# A nanobody against a gamma-butyrobetaine hydroxylase-like domain

The surface this nanobody covers is built from short strands and adjoining loops, some near the target's N-terminus and some much further along its chain. The target is a gamma-butyrobetaine hydroxylase-like N-terminal domain-containing protein. All structures and binding outcomes here come from computed models of the complex, not from measurements.

Target sequence: MSDAPANIRALQSEQILELTWENQAAVRIPYKHLRGECPCASCRNEWTGELILDPSTIRPDLKLEGMEPIGNYAIRLGWNDGHSSGLYTWETLERLALPFRG

Starting nanobody: QVQLQESGGGLVQPGGSLRLSCAASGFTVSDSHMSWVRQAPGEGREWVSSILARGGTLYYADSVKGRFTIARDNVKNTLYLLMDSLKSDDTAVYYCARLDEPNKYELRRYWGQGTQVTVSS

Structure prediction before any mutation:
């Protein structure tokens, strides 16, 4: 199981979640990417993992309205489109961060 | 200044029990999301248990359910992990961790230096 980042910051004006793991450079994940990759059952088929959400429906003015820690293994992200059922494990966040490293 | 100091680790036989403590300073344990995380030699960190701020909802990894109990003492500002029915697979360094929310746009994580638990016959 992946470790939690040392720091997570929401950069609202840039629509970016910035994550910093211990002894690593910070990585910035766009809100659009996080919202589009939401792991909840409304956004992904619970049996196959296939994306149900149509990415073209993600609003261009997306804002994060909250981050809630769940156990020591995940955060729940709440969005200004009313969607807040996505639990992002630290492993999921590391995976989603890979395209944006570097 | 936030500090977390773990203690209570040691050598124990399989089936034995230990109580780990995490003395906290610089913040109030009951206002924080607190966790225990362990790391076995040559492995990544594995989440063990959490107690949420305020309401105190408890979470356990499947591997420890029914054997471990997370608790806090708000008077002593201390987090505990009560470990029963210990197995060799429980051998690890155990870390106390805090996830801080200084505002709704930031999460910051702290943890201590850890305490060694060794389960061997």
């Amino acid at each position: 199981m992946s470790d939690a980042p040392a720091n997570i910051r929401a950069l609202q004006s840039e629509q970016i979640l910035e994550l910093t793991w211990e002894n690593q450079a910070a990585v910035r994940i766009p809100y659009k990417h996080l919202r589009g990759e939401c792991p909840c059952a409304s956004c992904r088929n619970e049996w196959t993992g296939e994306l149900i959400l149509d990415p073209s429906t993600i609003r261009p003015d997306l804002k994060l309205e909250g981050m809630e820690p769940i156990g020591n293994y995940a955060i729940r992200l709440g969005w200004n489109d009313g969607h807040s059922s996505g639990l992002y494990t630290w492993e999921t966040l590391e995976r989603l961060a890979l395209p944006f490293r570097g | 200044q936030v500090q977390l100091q773990e203690s209570g680790g040691g050598l124990v036989q399989p089936g034995g029990s230990l109580r780990l403590s995490c003395a906290a300073s610089g913040f109030t344990v009951s206002d924080s999301h607190m966790s225990w995380v362990r790391q076995a030699p040559g492995e990544g960190r594995e989440w063990v248990s959490s107690i949420l701020a305020r309401g105190g909802t408890l979470y356990y990894a499947d591997s420890v359910k029914g054997r471990f109990t997370i608790a806090r003492d708000n008077v002593k500002n201390t987090l505990y992990l009560l470990m029963d029915s210990l197995k060799s697979d429980d051998t690890a360094v155990y870390y106390c961790a805090r996830l801080d929310e200084p505002n709704k746009y930031e999460l910051r994580r702290y943890w201590g230096q850890g305490t060694q638990v060794t389960v061997s016959s």

Numbering is sequential along each chain, with no antibody scheme. Initially, the binder's CDR3 loop pairs with the backbone of target Ala6, Ile8 and Ala10, while CDR1, CDR3 and the framework cover target Pro69, Gly71, Asn72 and Tyr73. Each step makes substitutions in the parent sequence, the best binder so far, and only predicted improvements are carried forward.

## Step 1: Arg109Gln

In CDR3, Arg109 forms a salt bridge with target Asp3 and hydrogen-bonds to the backbone of Ala4 and Ala6. The predicted verdict on Arg109Gln is improved binding, so it is kept.

Gln109 gives up the Asp3 and Ala4 bonds but retains the Ala6 pairing and hydrogen-bonds to target Asn72. Binder Arg45 also gains bonds to target Asp3 and Glu22. Together, these gains probably outweigh the losses.

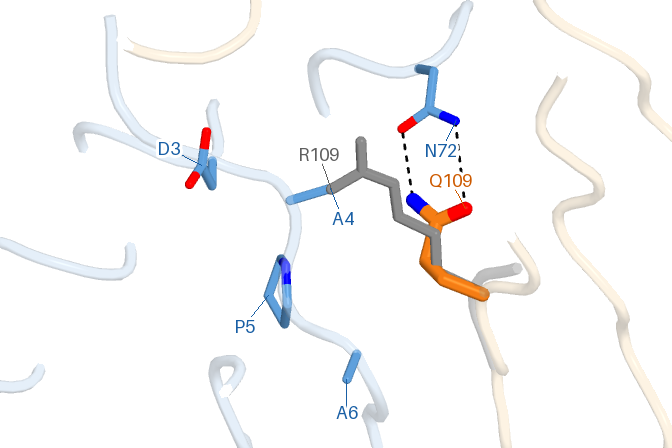
Arg109Gln near target Asp3, Ala6 and Asn72, with the old side chain gray, the new orange and target residues blue. Here and below, any dashes link polar atoms that lie close in one sampled model; only those that persist from model to model count as bonds in the text.

## Step 2: Leu99Gln

Leu99 in CDR3 rests against target Pro69. Between Leu99Gln and the parent sequence, the predicted advantage goes to the parent.

The variant cannot be placed reliably on the target. Losing a nonpolar partner for the proline ring may be costly in this background.

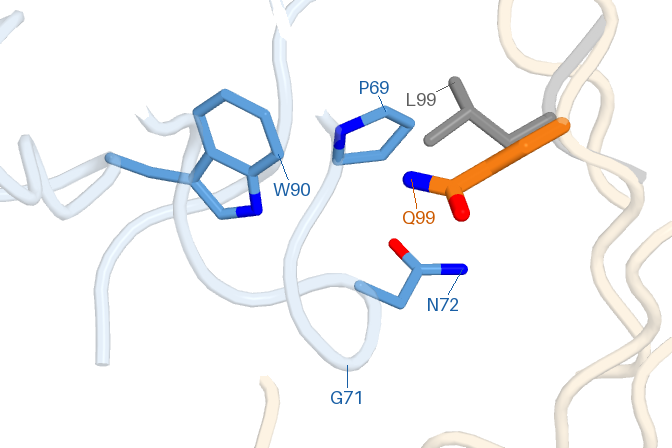
Leu99Gln near target Pro69, Gly71 and Asn72.

## Step 3: His33Ser

His33 in CDR1 covers target Pro69 and Gly71, hydrogen-bonding to the glycine's backbone. When His33Ser is introduced, predicted binding declines.

Ser33 makes no lasting contact, and binder Arg45 loses its new bonds. Serine is probably too short to reach the target loop.

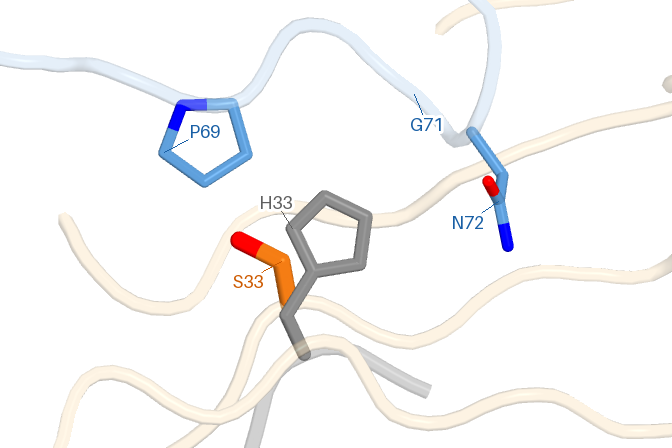
His33Ser near target Pro69 and Gly71.

## Step 4: Ser50Asn/Tyr105Thr/Glu106Lys/Leu107Phe

CDR2's Ser50 touches target Gly71, while binder residues 105 to 107 run along target Ile8, Arg9 and Ala10. Carrying these substitutions, the binder is expected to interact far more weakly than the parent sequence.

No dependable complex emerges. Lysine beside target Arg9 could be repulsive, but its effect is not isolated.

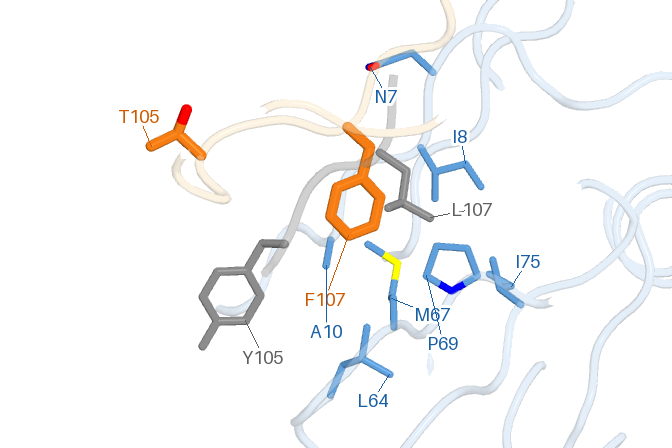
Leu107Phe and Tyr105Thr, overlaid on the parent's pose, near target Ile8, Ala10 and Met67.

## Step 5: His33Tyr/Glu101Ile/Lys104Pro/Gln109Met

Binder His33 and Glu101 meet target Pro69, Lys104 grazes target Glu65 and Met67, and Gln109 bonds to target Asn72. With this set, modelled binding deteriorates sharply.

The binder's placement is uncertain. Methionine cannot reproduce glutamine's amide hydrogen bond, which may contribute.

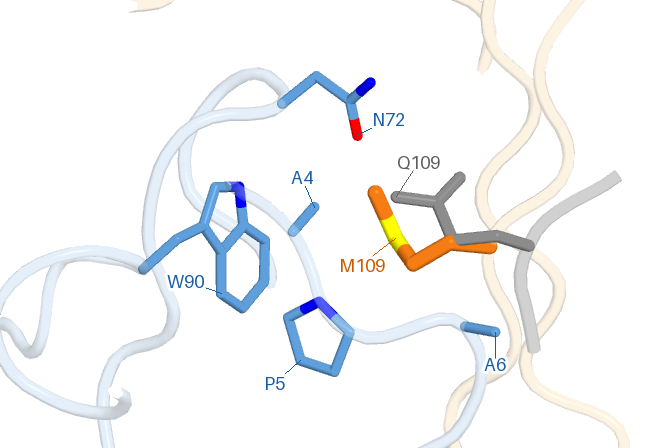
Gln109Met near target Ala4, Ala6 and Asn72.

## Step 6: Ser30Arg/Gly55Arg/Glu101Ile/Gln109Met

Ser30 in CDR1 and Gly55 in CDR2 have no regular partners, whereas Glu101 touches target Pro69 and Gln109 bonds to target Asn72. The computed verdict is greatly reduced binding.

Again the geometry is unresolved. Glu101Ile and Gln109Met both recur from step 5, but neither can be singled out.

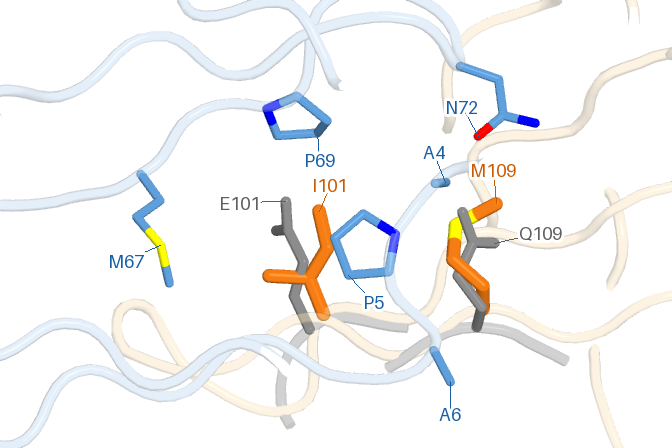
Gln109Met and Glu101Ile near target Ala6, Pro69 and Asn72.

## Step 7: Leu99Thr/Tyr105Ser/Leu107Trp/Gln109Val

Leu99 touches target Pro69, and the other three CDR3 residues pair with the target's N-terminal strand. Against this variant, the parent sequence has a large predicted advantage.

No trustworthy contacts can be read. Shrinking three side chains while enlarging another plausibly spoils the loop's fit.

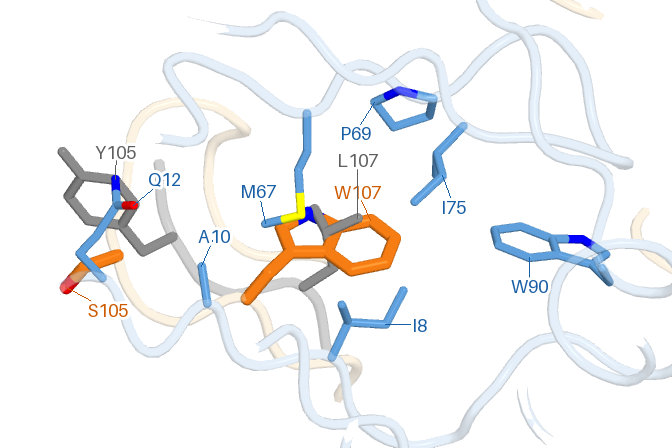
Leu107Trp and Tyr105Ser near target Ile8, Ala10 and Trp90.

## Step 8: Ala97Asn/Leu99Gln/Glu101Ile/Tyr105Leu

Within CDR3, Ala97 brushes target Asn72, Leu99 and Glu101 lie against target Pro69, and Tyr105 meets target Ala10 and Gln12. When these substitutions are introduced, predicted binding improves greatly, and all four are kept.

Asn97 hydrogen-bonds to target Asn72, and Gln99 to the backbone of target Gly71. Ile101 stays on target Pro69, Leu105 additionally reaches target Leu64, and binder Lys104 pairs backbones with target Met67, although binder Arg45 loses its contacts. The likely benefit is that amides meet polar groups while aliphatic side chains meet nonpolar ones. Notice that Leu99Gln was unfavorable alone: its value may depend on its neighbors.

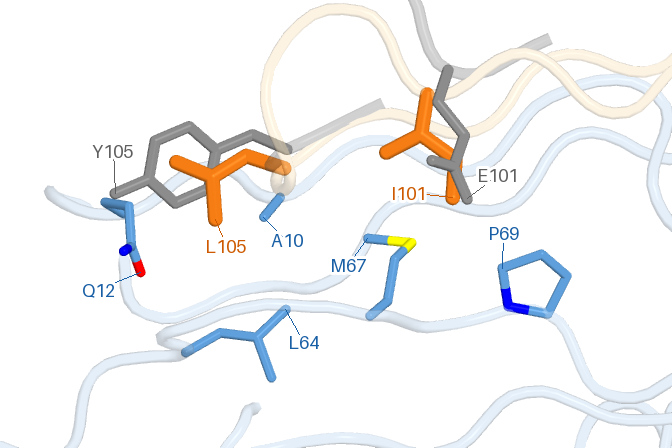
Tyr105Leu and Glu101Ile near target Ala10, Leu64 and Pro69.

## Step 9: His33Tyr/Gln99Leu/Leu105Tyr

Binder His33 and Gln99 both hydrogen-bond to target Gly71, and Leu105 touches target Leu64. Carrying these substitutions, the binder forms a far weaker modelled interaction.

Its position is unsettled, but undoing half of step 8 may be responsible, since leucine cannot supply the side-chain bond from position 99.

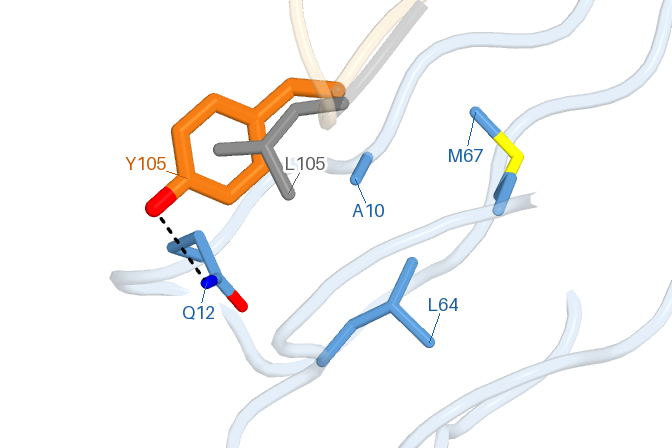
Leu105Tyr near target Ala10, Gln12 and Leu64.

## Step 10: Ser50Lys/Asn97Glu/Glu106Leu

Binder Ser50 skims target Gly71 and Asn72, Asn97 bonds to that asparagine, and Glu106 lies against target Arg9. Here predicted binding falls far below that of the parent sequence.

No convincing arrangement appears. New charges beside the neutral target loop could be expensive to bury.

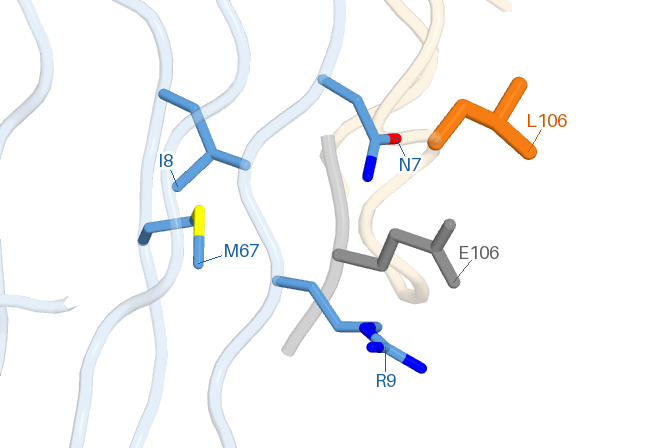
Glu106Leu, overlaid on the parent's pose, near target Asn7 and Arg9.

## Step 11: Leu107Phe

Binder Leu107 pairs backbones with target Ile8 and touches target Pro69. The predicted verdict on Leu107Phe is much reduced binding.

Phe107 keeps the pairing but leaves Pro69 for target Ala4, Ile8, Met67, Ile75 and Trp90. Despite some gains elsewhere, binder Gln99 and Lys104 lose their hydrogen bonds, and binder Trp47 leaves target Tyr73. The ring seems to win local packing by displacing the surrounding interface.

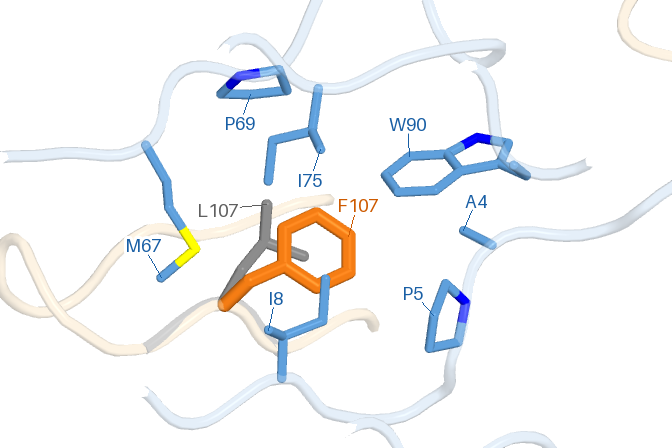
Leu107Phe near target Ile8, Met67, Ile75 and Trp90.

## Step 12: Ser35Arg/Ile101Leu/Arg108Tyr

CDR1's Ser35 lightly contacts target Gly71 and Asn72, Ile101 rests on target Pro69, and Arg108 grazes target Ala6 and Asn7. The computed comparison strongly favors the parent sequence.

Without a reliable model the cause is unclear, though arginine at 35 may crowd the target loop.

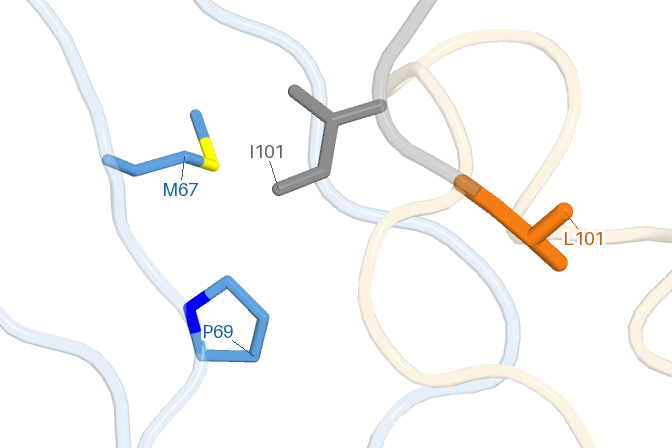
Ile101Leu, overlaid on the parent's pose, near target Met67 and Pro69.

## Step 13: Ser50Asn/Ile101Pro/Glu106Tyr/Leu107Ser

Binder Ser50 borders target Gly71, Ile101 and Leu107 touch target Pro69, and Glu106 meets target Arg9. When this set is introduced, expected binding declines steeply.

The complex is poorly defined. Proline could distort CDR3, and serine would remove nonpolar surface.

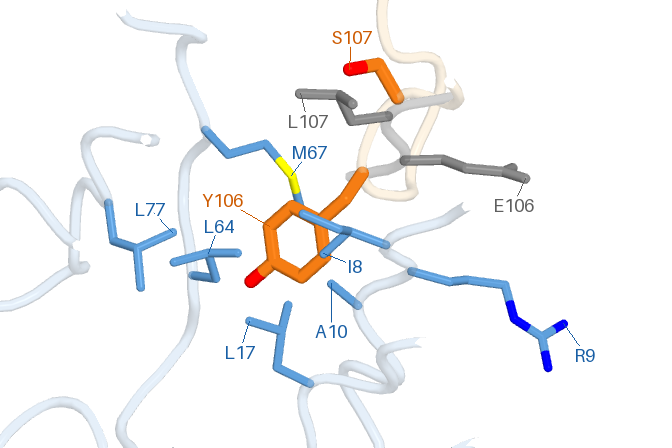
Leu107Ser and Glu106Tyr, overlaid on the parent's pose, near target Ile8, Arg9 and Met67.

## Step 14: Gly55Arg/Asn97Ala/Gln99Leu/Leu107Met

Binder Gly55 has no steady partner, Asn97 and Gln99 bond to target Asn72 and Gly71 respectively, and Leu107 touches target Pro69. With these substitutions, the predicted interaction is far weaker.

Arg55 and Ala97 make no lasting contact, Leu99 only rests on target Pro69, and Met107 shifts to target Ile8 and Trp90. Removing the amide hydrogen bonds is a likely contributor.

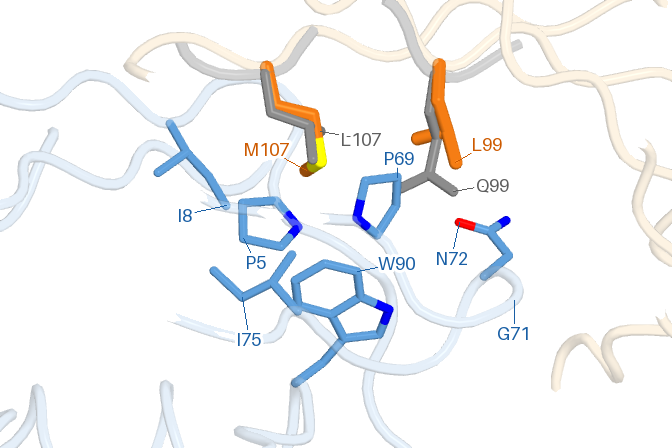
Leu107Met and Gln99Leu near target Ile8, Pro69 and Trp90.

## Step 15: His33Ser/Ile101Val/Leu105Trp/Gln109Phe

Binder His33 and Ile101 cover target Pro69, Leu105 reaches target Leu64, and Gln109 bonds to target Asn72. Modelled binding deteriorates greatly with this combination.

No firm placement emerges. His33Ser was already unfavorable alone, and the bulky aromatics may add strain.

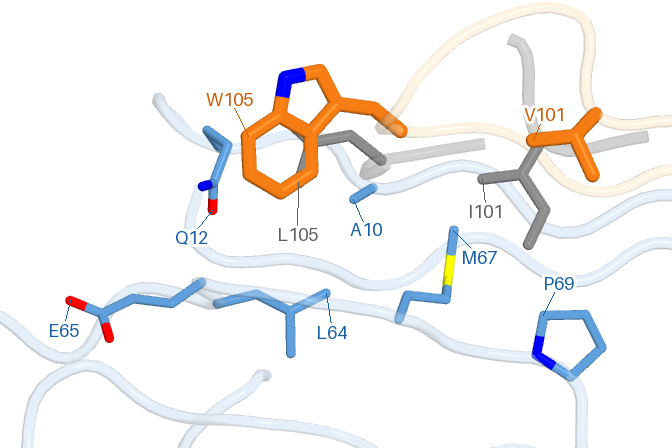
Leu105Trp and Ile101Val near target Gln12, Leu64 and Pro69.

## Step 16: Asn97Arg

Asn97, at the base of CDR3, hydrogen-bonds to target Asn72. The computed verdict on Asn97Arg is reduced binding.

Arg97 instead forms a salt bridge with target Asp3. Other contacts appear, but binder His33 loses target Pro69 and Gly71, suggesting that the long side chain shifts the binder off a useful anchor.

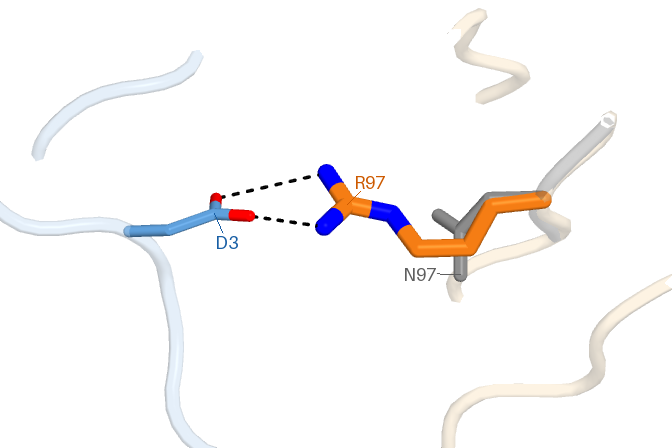
Asn97Arg near target Asp3, with the parent overlaid on the new pose.

## Step 17: Leu105Pro

Binder Leu105 pairs backbones with target Ala10 and touches target Gln12 and Leu64. Against Leu105Pro, the parent sequence holds a large predicted advantage.

The variant has no credible docked position. Proline lacks a backbone NH and restricts the chain, so it probably disrupts strand pairing.

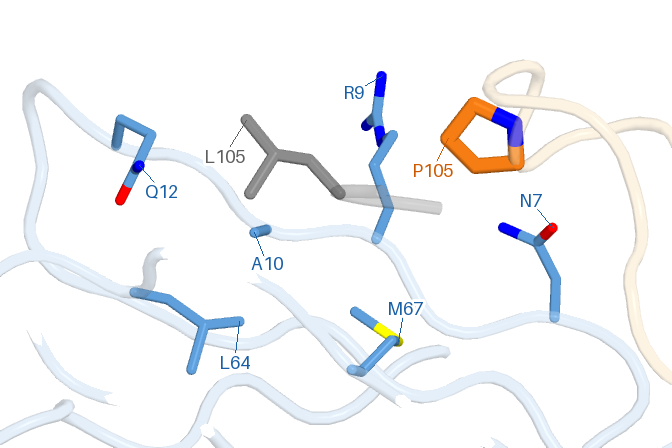
Leu105Pro, overlaid on the parent's pose, near target Ala10, Gln12 and Leu64.

## Step 18: His33Tyr/Gly55Arg/Leu107Ile

Binder His33 contacts target Pro69 and Gly71, Gly55 has no regular partner, and Leu107 meets target Ile8 and Pro69. When these substitutions are introduced, predicted binding improves, and they are kept.

Tyr33 preserves histidine's contacts, and Arg55 stays unengaged. Ile107 adds target Met67, while binder Lys104 gains a bond to the backbone of target Glu65 and packing on Gly66. A closer fit along that strand may explain the gain, though no substitution is isolated. His33Tyr and Gly55Arg both appeared in unfavorable sets, so a set's result need not apply to each member.

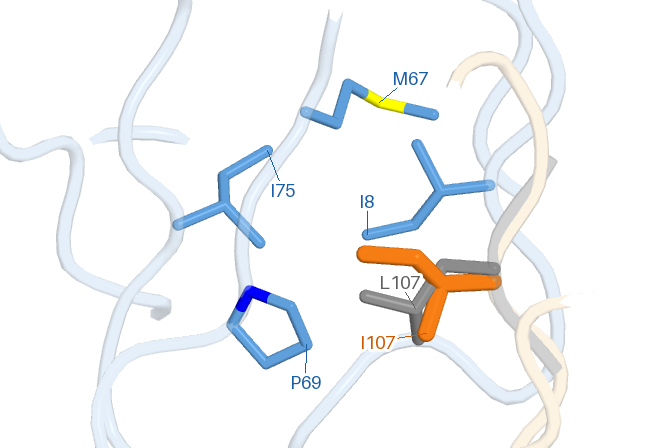
Leu107Ile near target Ile8, Met67 and Pro69.

## The resulting design

Step 18 gives the best design overall, predicted to bind far better than the start. It carries His33Tyr/Gly55Arg/Ala97Asn/Leu99Gln/Glu101Ile/Tyr105Leu/Leu107Ile/Arg109Gln.

Final nanobody: QVQLQESGGGLVQPGGSLRLSCAASGFTVSDSYMSWVRQAPGEGREWVSSILARRGTLYYADSVKGRFTIARDNVKNTLYLLMDSLKSDDTAVYYCNRQDIPNKLEIRQYWGQGTQVTVSS

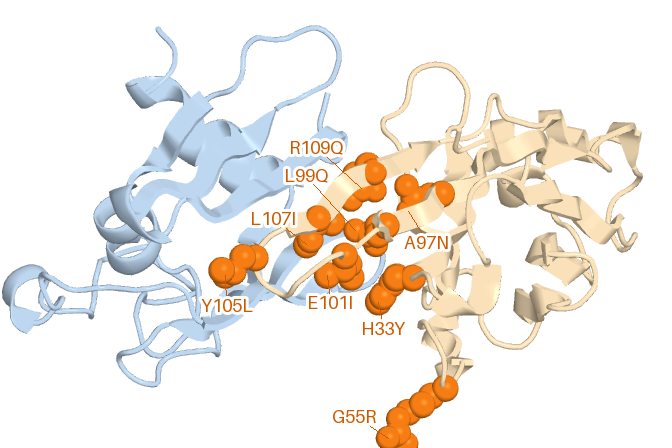
The final complex, with the target pale blue, the binder pale orange and substituted side chains as orange spheres.

## What this target wants

The predictions favor a CDR3 whose backbone pairs with target Ala10, Ile8 and Ala6 through positions 105, 107 and 109, and with target Met67 through 104. Medium aliphatic side chains at 101, 105 and 107 suit the nonpolar patch of target Leu64, Met67 and Pro69. Around target Gly71 and Asn72, the models prefer neutral hydrogen bonders: histidine or tyrosine at binder position 33, glutamine at 109, and Asn97 with Gln99, the latter favored only in combination.

They disfavor proline at 105, phenylalanine at 107, serine at 33, and arginine at 97 or 109, where a salt bridge to target Asp3 takes the place of a hydrogen bond to target Asn72.